The target is killer cell lectin-like receptor subfamily G member 1 (KLRG1), an inhibitory receptor found on natural killer cells and T cells.

Target sequence: MGYDGRCYYFSNGTRNWNESLEFCSSLDASLVIIKTKSDLEIINRYKEHFYYWIGLAKGAEGWRWVDGSPFTNDIITLENEAPNLNCGYLNTEKIVTIACESLRRWICIRDVNPTFGPSRAAS

The binder is an antibody Fv. H: marks its heavy chain and L: its light chain, and residues without a prefix belong to the target. Antibody numbering is sequential along each chain.

Starting design, heavy then light chain: VH: DVQLVESGGGLVQPGGSRKLSCAASGFTFSKHFMHWVRQAPEKGLEWVAYIFMSDKFKYYADTVKGRFTISRDNPKNTLFLQMTSLRSEDTAMYYCAREGIGGFIMHEYMDVWGAGTTVTVSS VL: DIQLTQSPASLAVSLGQRVTISCRASESVNEEGDNELQWYQQKPGQPPKLLIYATSNLHSGVPARFSGSGSGTDFSLNIHPVEEDDIAMYFCQQRHGRTWTFGGGTKLEIK

Structure prediction before any mutation:
């Protein structure tokens, strides 16, 4: 589903955070990044009552989105920070931190290019 | 044309080893998850192993865990199955299969299959 | 482990008749949205090929006389009208977590 030059893909199954990231990469996509209220509004429109991995993880330099940009509390806040809870998923209102090995649904995002589809073309 | 061609089958003694190859063409191999599936003579299909885009994520059926290793060489567009400690019940036609993804919800299935290669473990 | 039980194991029908093949899962996978049941056809001497994905979606090039339905633990493949080209084994398949499971197969023959 495309919005503002982006396509969103919502999983039906579950995987851990790193598996989900590689799955998105196979579609020339990444785990979703939330940088604006508009991003969040689009996601909430299509997300049902399920909770989804997003492209946010904690590394040596703190919480960062998968594009390398740092996380800020401007749009959305983190919940349940603790040691070893290094990956984030989206609930209804907040990002919740949990172990990266947990199994969750995930959301991929890809920049739309009408000339090129995903490398794993859908049938 | 999308094509998968298995090779490396043949007759092997119990306890022996064998390495199967699957040559891929007509698609971007490095962006697809791959499977091995086997079929004993006049029997049904049994999933054997699954690999993501690299050797980082690999999964096996319980019947082969510890004995078989799935791997891939992306520059050579080749999938492998290393089999060791072979038993008579491993006698089967071995297929490689490409994982496809369809629909907005990212449904997963095996959309392209090779013709198979036969491994016979003599008693 | 989820097991898939197909019935019948084999059947023979006349051309033009309706065939229904059942696939029953030992556990439901719907709780996490993992209700992706696939159907594959394997004609004599050929590798399997995908017919239906995610319970009811026809794969590209599959004739409309094939259809799928079901939910929870009970799924069906329908063929109507049956044609000679449909002589094959039929397998259902699901993913559960990190493993993949096939049903035992159903052999379709023409009387």
């Amino acid at each position: 589903m495309g919005y503002d030059g982006r396509c969103y893909y919502f999983s039906n199954g579950t995987r851990n955070w790193n598996e989900s990231l590689e799955f998105c990469s196979s579609l020339d996509a990444s785990l979703v990044i939330i940088k604006t209220k508009s991003d969040l509004e689009i996601i909430n429109r299509y997300k049902e009552h399920f909770y989804y991995w997003i492209g946010l993880a904690k590394g040596a330099e703190g919480w960062r989105w998968v594009d390398g940009s740092p996380f800020t509390n401007d749009i959305i806040t983190l919940e349940n920070e603790a040691p070893n809870l290094n990956c984030g998923y989206l609930n209804t209102e907040k990002i919740v931190t949990i172990a990266c090995e947990s199994l969750r649904r995930w959301i991929c995002i890809r920049d739309v290019n009408p000339t090129f589809g995903p490398s794993r073309a859908a049938s | 044309d999308v094509q998968l061609v298995e090779s490396g089958g043949g007759l092997v003694q119990p306890g022996g080893s064998r390495k199967l190859s699957c040559a891929a063409s007509g698609f971007t191999f490095s962006k697809h998850f791959m499977h091995w599936v086997r079929q004993a003579p006049e029997k049904g299909l049994e999933w054997v192993a699954y690999i993501f885009m690299s050797d980082k994520f690999k999964y096996y059926a319980d019947t082969v865990k510890g004995r078989f290793t799935i791997s891939r060489d992306n520059p050579k567009n080749t999938l492998f199955l290393q089999m060791t400690s072979l038993r008579s019940e491993d006698t089967a036609m071995y297929y490689c299969a490409r994982e496809g993804i369809g629909g907005f919800i990212m449904h997963e299935y095996m959309d392209v299959w090779g013709a198979g290669t036969t491994v016979t473990v003599s008693s | 482990d989820i097991q898939l039980t197909q019935s019948p194991a084999s059947l023979a029908v006349s051309l033009g008749q309706r065939v229904t093949i059942s696939c029953r899962a030992s556990e439901s996978v719907n709780e996490e949205g993992d209700n992706e049941l696939q159907w594959y056809q394997q004609k004599p001497g050929q590798p399997p090929k995908l017919l239906i994905y995610a319970t009811s979606n026809l794969h590209s090039g599959v004739p409309a006389r094939f259809s799928g339905s079901g939910s929870g633990t009970d799924f069906s493949l329908n063929i109507h009208p049956v044609e000679e080209d449909d002589i094959a084994m039929y397998f259902c398949q699901q993913r559960h977590g990190r493993t993949w499971t096939f049903g035992g197969g159903t052999k379709l023959e023409i009387k």

Both the structures and the binding outcomes here are computed, the latter by scoring modelled interfaces; nothing is measured.

The starting design sits mostly on its heavy chain. H:K31 pairs with D28, and H:F33 lies against F23 and R120. In CDR-H2, H:F52 and H:F57 cover the helix residues E19 and E22, with H:M53 beside them. The CDR-H3 loop lays H:I101, H:F104, H:I105 and H:M106 over a greasy patch around F10 and F23, while H:E108 pairs with R15. The light chain adds less: L:R98 pairs with E19, and CDR-L1 borders N12 and T14. This design is the first reference; each mutant is compared with the reference of the moment.

## Mutant 1: H:F33→H

H:F33→H is a far poorer predicted binder, and the reference stays. In the reference, H:F33 in CDR-H1 rests on F23 and R120. The mutant's model is too uncertain to show what histidine does instead. Histidine is smaller and more polar than phenylalanine, so it probably suits the ring of F23 less well.

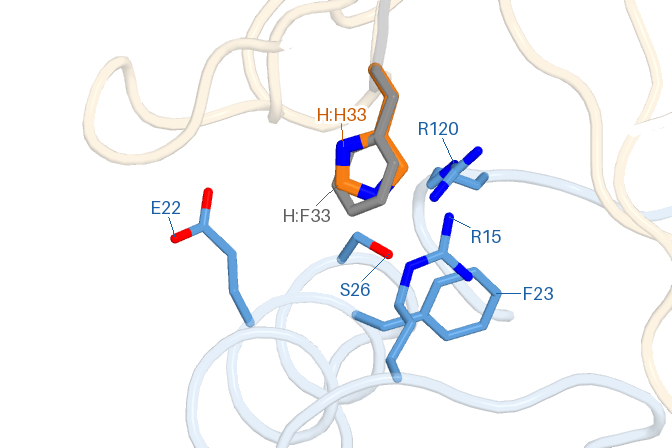
Close-up of H:F33→H laid onto the earlier design's pose, with the old side chain gray, the new one orange, and target residues R15, E22, F23, S26 and R120 blue. Dashes in these pictures mark polar contacts in a single prediction; only those that persist from model to model count as bonds in the text.

## Mutant 2: H:F52→Y/H:F104→M/L:E31→Y/L:R98→H

This quadruple mutant is a better predicted binder than the starting design and becomes the reference. H:Y52 in CDR-H2 still covers R15, E19 and E22, and adds an H-bond to R15. H:M104 in CDR-H3 stays against M1 but leaves the side chain of F10, pairing backbone to backbone with that residue instead. L:Y31 in CDR-L1 now lies on N12 and G13, where L:E31 only grazed F50. L:H98 in CDR-L3 trades the salt bridge to E19 for an H-bond and rests on R15. Tyrosine's hydroxyl may help beside R15, but the four mutations come together and none can take the credit.

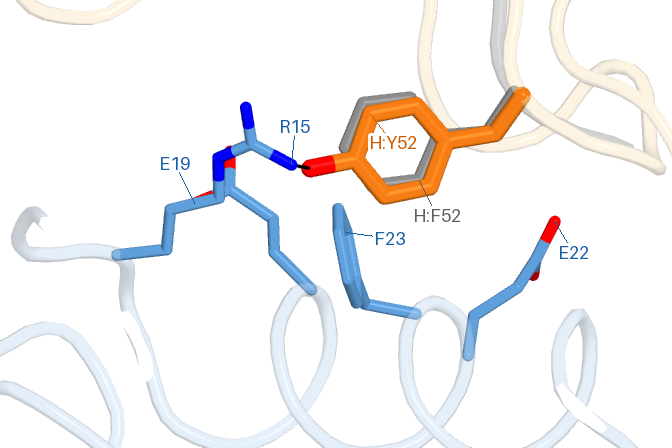
Close-up of H:F52→Y with target residues R15, E19, E22 and F23.

## Mutant 3: H:M53→T

H:M53→T is predicted to improve binding and is carried forward as the new reference. H:M53 in CDR-H2 reaches E22, S25 and S26 and makes a backbone H-bond to E22. H:T53 keeps that backbone bond, adds an H-bond to E22 and still touches S26. A small polar side chain plausibly suits this acidic, serine-lined spot better than a long greasy one. Away from the mutation, L:D34 now forms a salt bridge with R105.

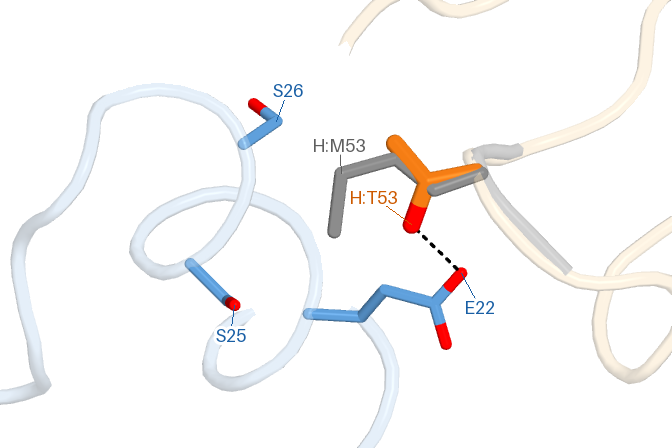
Close-up of H:M53→T with target residues E22, S25 and S26.

## Mutant 4: H:E99→L/H:G103→N/L:Y53→T/L:H98→Y

Together these four mutations give a far poorer predicted binder, so the reference is kept. H:E99 and H:G103, both in CDR-H3, make only marginal contact with F23 and Y9, and their replacements do the same. L:Y53, in the framework, is away from the target before and after. L:Y98 keeps the H-bond to E19 but swaps R15 for L103. The other losses are in CDR-H3: H:I101 leaves L27, and H:M104 loses both M1 and its backbone pairing with F10. The two mutations in that loop may disturb it, though the set cannot say which one matters.

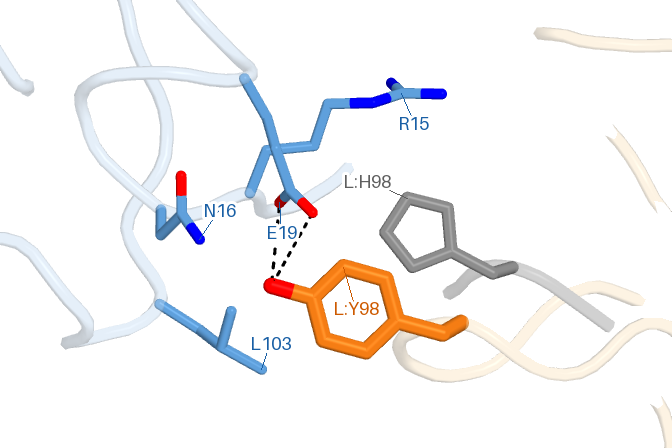
Close-up of L:H98→Y with target residues R15, N16, E19 and L103.

## Mutant 5: L:E32→G

L:E32→G is predicted to impair binding severely; the reference does not change. L:E32 in CDR-L1 leans on F50 and makes a backbone H-bond to R105. L:G32 only brushes both residues. Nearby, L:D34 loses its salt bridge with R105, and L:R95 its H-bond to the backbone of N12. Glycine has no side chain to offer F50 and makes a loop more flexible, which probably weakens this whole corner.

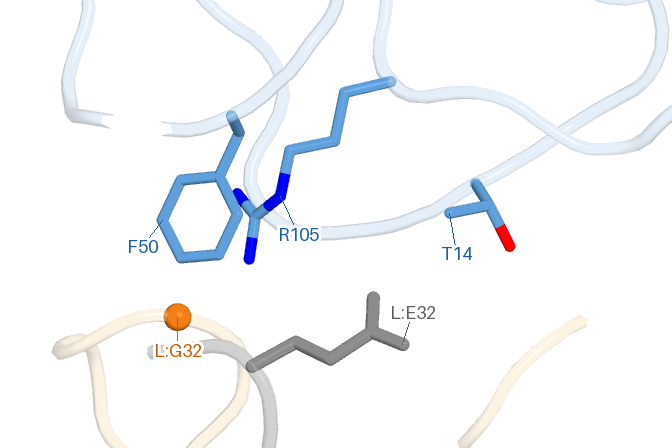
Close-up of L:E32→G with target residues T14, F50 and R105.

## Mutant 6: L:D34→N

L:D34→N is a poorer predicted binder, and the reference stands. L:D34 in CDR-L1 forms a salt bridge with R105, an H-bond to the backbone of G13 and a contact with N12. L:N34 keeps only a light touch on N12. Asparagine is nearly the same size but uncharged, so the lost attraction to R105 is the likely reason.

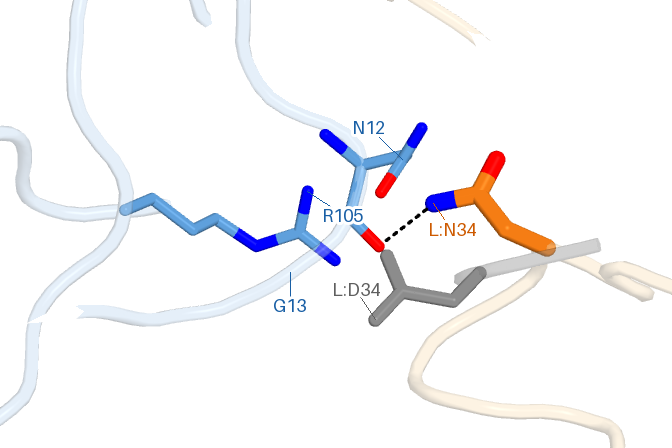
Close-up of L:D34→N with target residues N12, G13 and R105.

## Mutant 7: H:G102→A/L:G33→T/L:D34→G/L:R95→F

This combination is a far poorer predicted binder than the reference, which remains in place. L:G34 makes none of the contacts of L:D34 with N12, G13 and R105. L:F95 in CDR-L3 cannot repeat the H-bond of L:R95 to the backbone of N12 and only skims R15. L:T33 grazes N12 and T14, and H:G102 is clear of the target either way. Losing polar and charged partners around N12 and R105 probably hurts, but the shares of the four mutations cannot be separated.

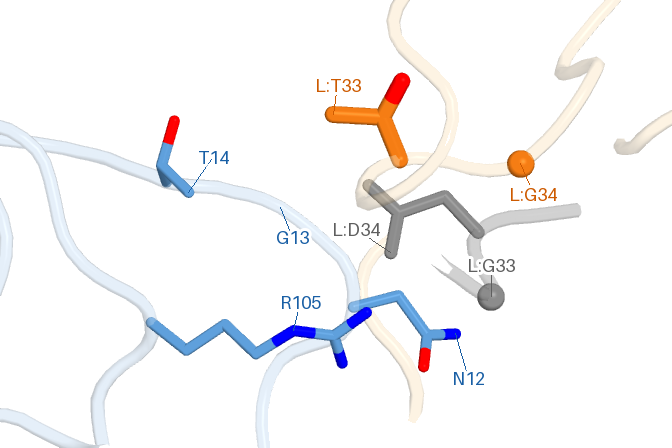
Close-up of L:G33→T and L:D34→G with target residues N12, G13, T14 and R105.

## Mutant 8: H:K56→R

H:K56→R is predicted to bind about as well as the reference and is not carried forward. H:K56 in CDR-H2 sits at the margin near E22, and H:R56 forms a salt bridge with it. The new contact brings no predicted gain, perhaps because H:T53 and H:S54 already H-bond to E22.

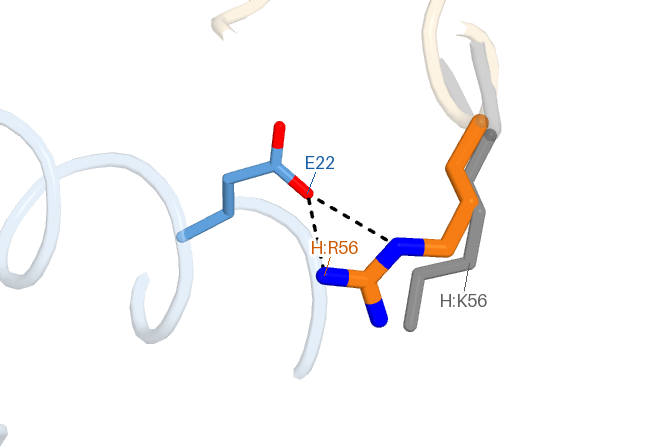
Close-up of H:K56→R with target residue E22.

## Mutant 9: H:R98→G

H:R98→G is a far poorer predicted binder, leaving the reference as it was. H:R98, at the start of CDR-H3, does not contact the target, and neither does H:G98. Yet the whole pose shifts: H:K31 loses its H-bond to the backbone of S25, and H:S54 its H-bonds to E22. New contacts by H:F33, H:M104 and H:H107 do not make up for this. The arginine may instead support the antibody's own loop, which glycine would loosen.

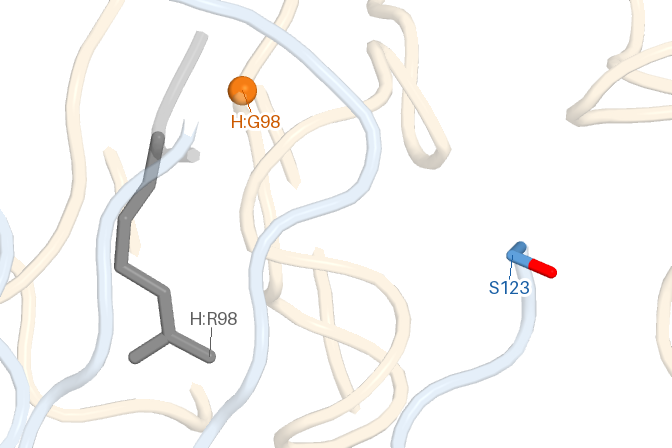
Close-up of H:R98→G with target residue S123.

## Mutant 10: L:E36→D

L:E36→D is a poorer predicted binder, so the reference holds. L:E36 in CDR-L1 H-bonds to N12, and L:D36 does so too while also lying against it. L:Y31 moves onto N12 and R105, and L:D34 loses its salt bridge with R105. Aspartate has the same charge but is shorter, so reach rather than charge is the likely issue.

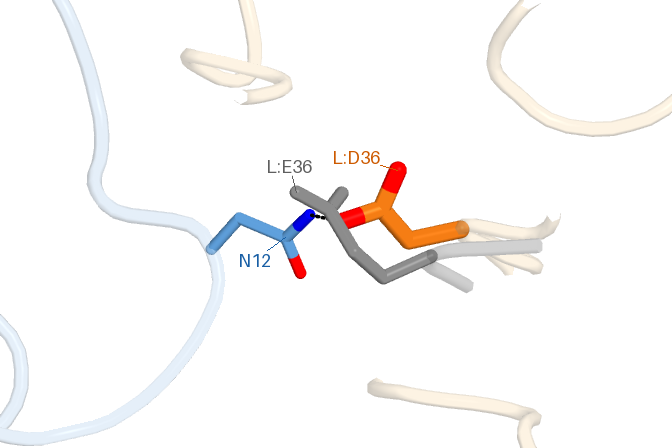
Close-up of L:E36→D with target residue N12.

## Mutant 11: H:I101→V

H:I101→V is a better predicted binder and becomes the reference. H:I101 in CDR-H3 rests on F23 and L27, and H:V101 does the same with a slightly smaller greasy side chain. The only new contact is a backbone H-bond from L:N35 to N12. These contacts do not clearly explain the gain; an easier fit is one possibility.

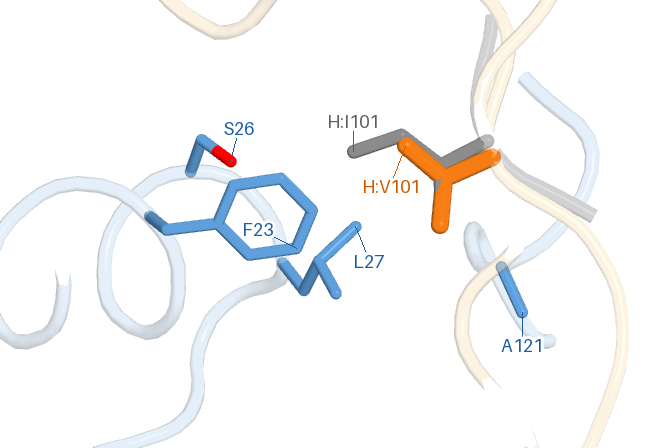
Close-up of H:I101→V with target residues F23, S26, L27 and A121.

## Mutant 12: H:K31→R

H:K31→R is predicted to bind about equally well, and the reference is retained. H:K31 in CDR-H1 forms a salt bridge with D28, H-bonds to the backbone of S25 and touches S26. H:R31 keeps only the salt bridge. The positive charge facing D28 is preserved, which may be why the lost contacts cost so little.

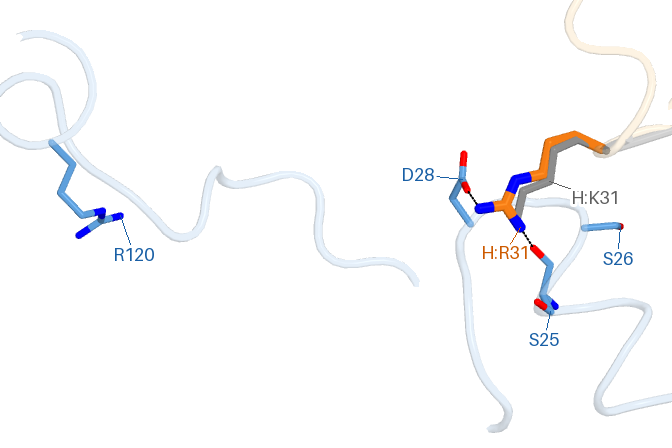
Close-up of H:K31→R with target residues S25, S26, D28 and R120.

## Mutant 13: H:I105→L

H:I105→L is predicted to impair binding, and the reference is unchanged. H:I105 in CDR-H3 sits on N12, whereas H:L105 turns to F10. H:M106 loses its backbone pairing with F10, and L:D34 and L:N35 lose their bonds to R105 and N12. Leucine is as greasy as isoleucine but branches differently, so shape is the probable cause.

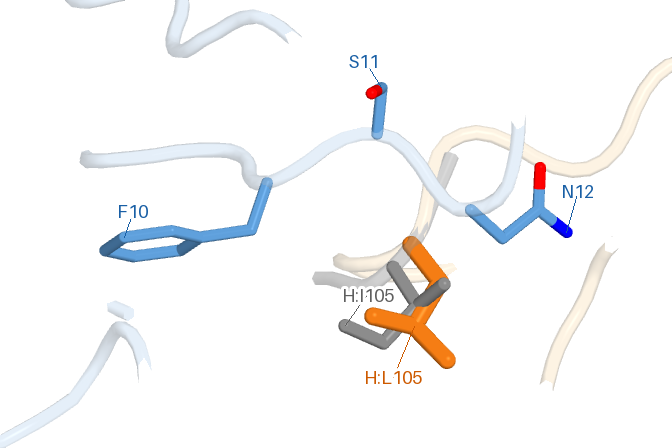
Close-up of H:I105→L with target residues F10, S11 and N12.

## Mutant 14: H:G103→D

H:G103→D is a far poorer predicted binder, and the reference stays. H:G103 in CDR-H3 only grazes Y9. The mutant has no trustworthy model, so its contacts cannot be read. Aspartate adds bulk and charge and is less flexible than glycine, which may not suit this turn of the loop.

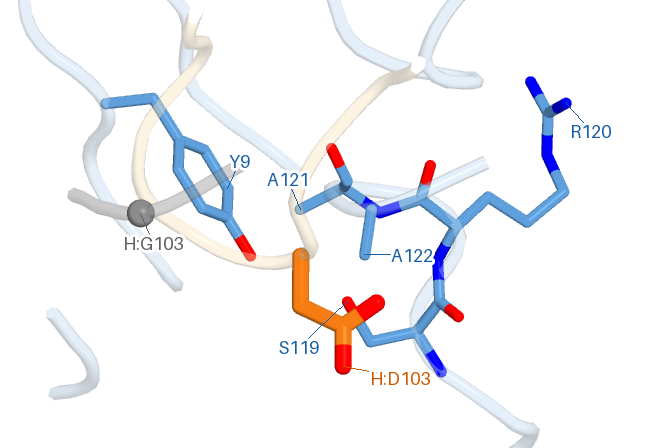
Close-up of H:G103→D laid onto the earlier design's pose, with target residues Y9, S119, R120, A121 and A122.

## Final design

The best design is the H:I101→V mutant, which also carries H:F52→Y, H:M53→T, H:F104→M, L:E31→Y and L:R98→H. It is a far better predicted binder than the starting design.

Final design, heavy then light chain: VH: DVQLVESGGGLVQPGGSRKLSCAASGFTFSKHFMHWVRQAPEKGLEWVAYIYTSDKFKYYADTVKGRFTISRDNPKNTLFLQMTSLRSEDTAMYYCAREGVGGMIMHEYMDVWGAGTTVTVSS VL: DIQLTQSPASLAVSLGQRVTISCRASESVNYEGDNELQWYQQKPGQPPKLLIYATSNLHSGVPARFSGSGSGTDFSLNIHPVEEDDIAMYFCQQRHGHTWTFGGGTKLEIK

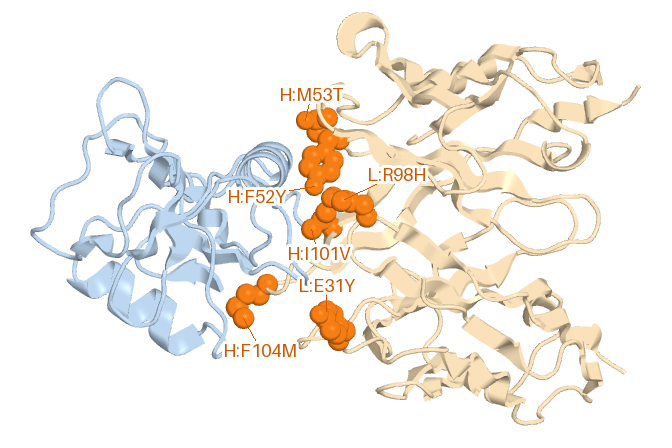
The whole final complex, with the target pale blue, the binder pale orange, and the side chains that differ from the start as orange spheres.

## What this target wants from a binder

The predictions favor a greasy centre ringed by matched charges and H-bonds. At the centre, F23 and L27 favor an aromatic ring at H:33 over histidine, and valine at H:101 over isoleucine. Isoleucine at H:105 is favored over leucine.

Along the acidic helix, a small polar threonine at H:53 suits E22 and S26, and a positive charge at H:31, lysine or arginine alike, suits D28. A further positive charge at H:56 adds nothing.

Around N12 and R105, the predictions favor keeping glutamate at L:32 and L:36 and aspartate at L:34. Removing the charge at L:34 or shortening the side chain at L:36 is unfavorable.

Tyrosine at H:52 and histidine at L:98 look compatible with R15 and E19, but they were tested only in company. In CDR-H3, the predictions advise against replacing H:R98 with glycine, despite its lack of target contact, or H:G103 with aspartate; asparagine at H:103 also fares badly, though only alongside other mutations.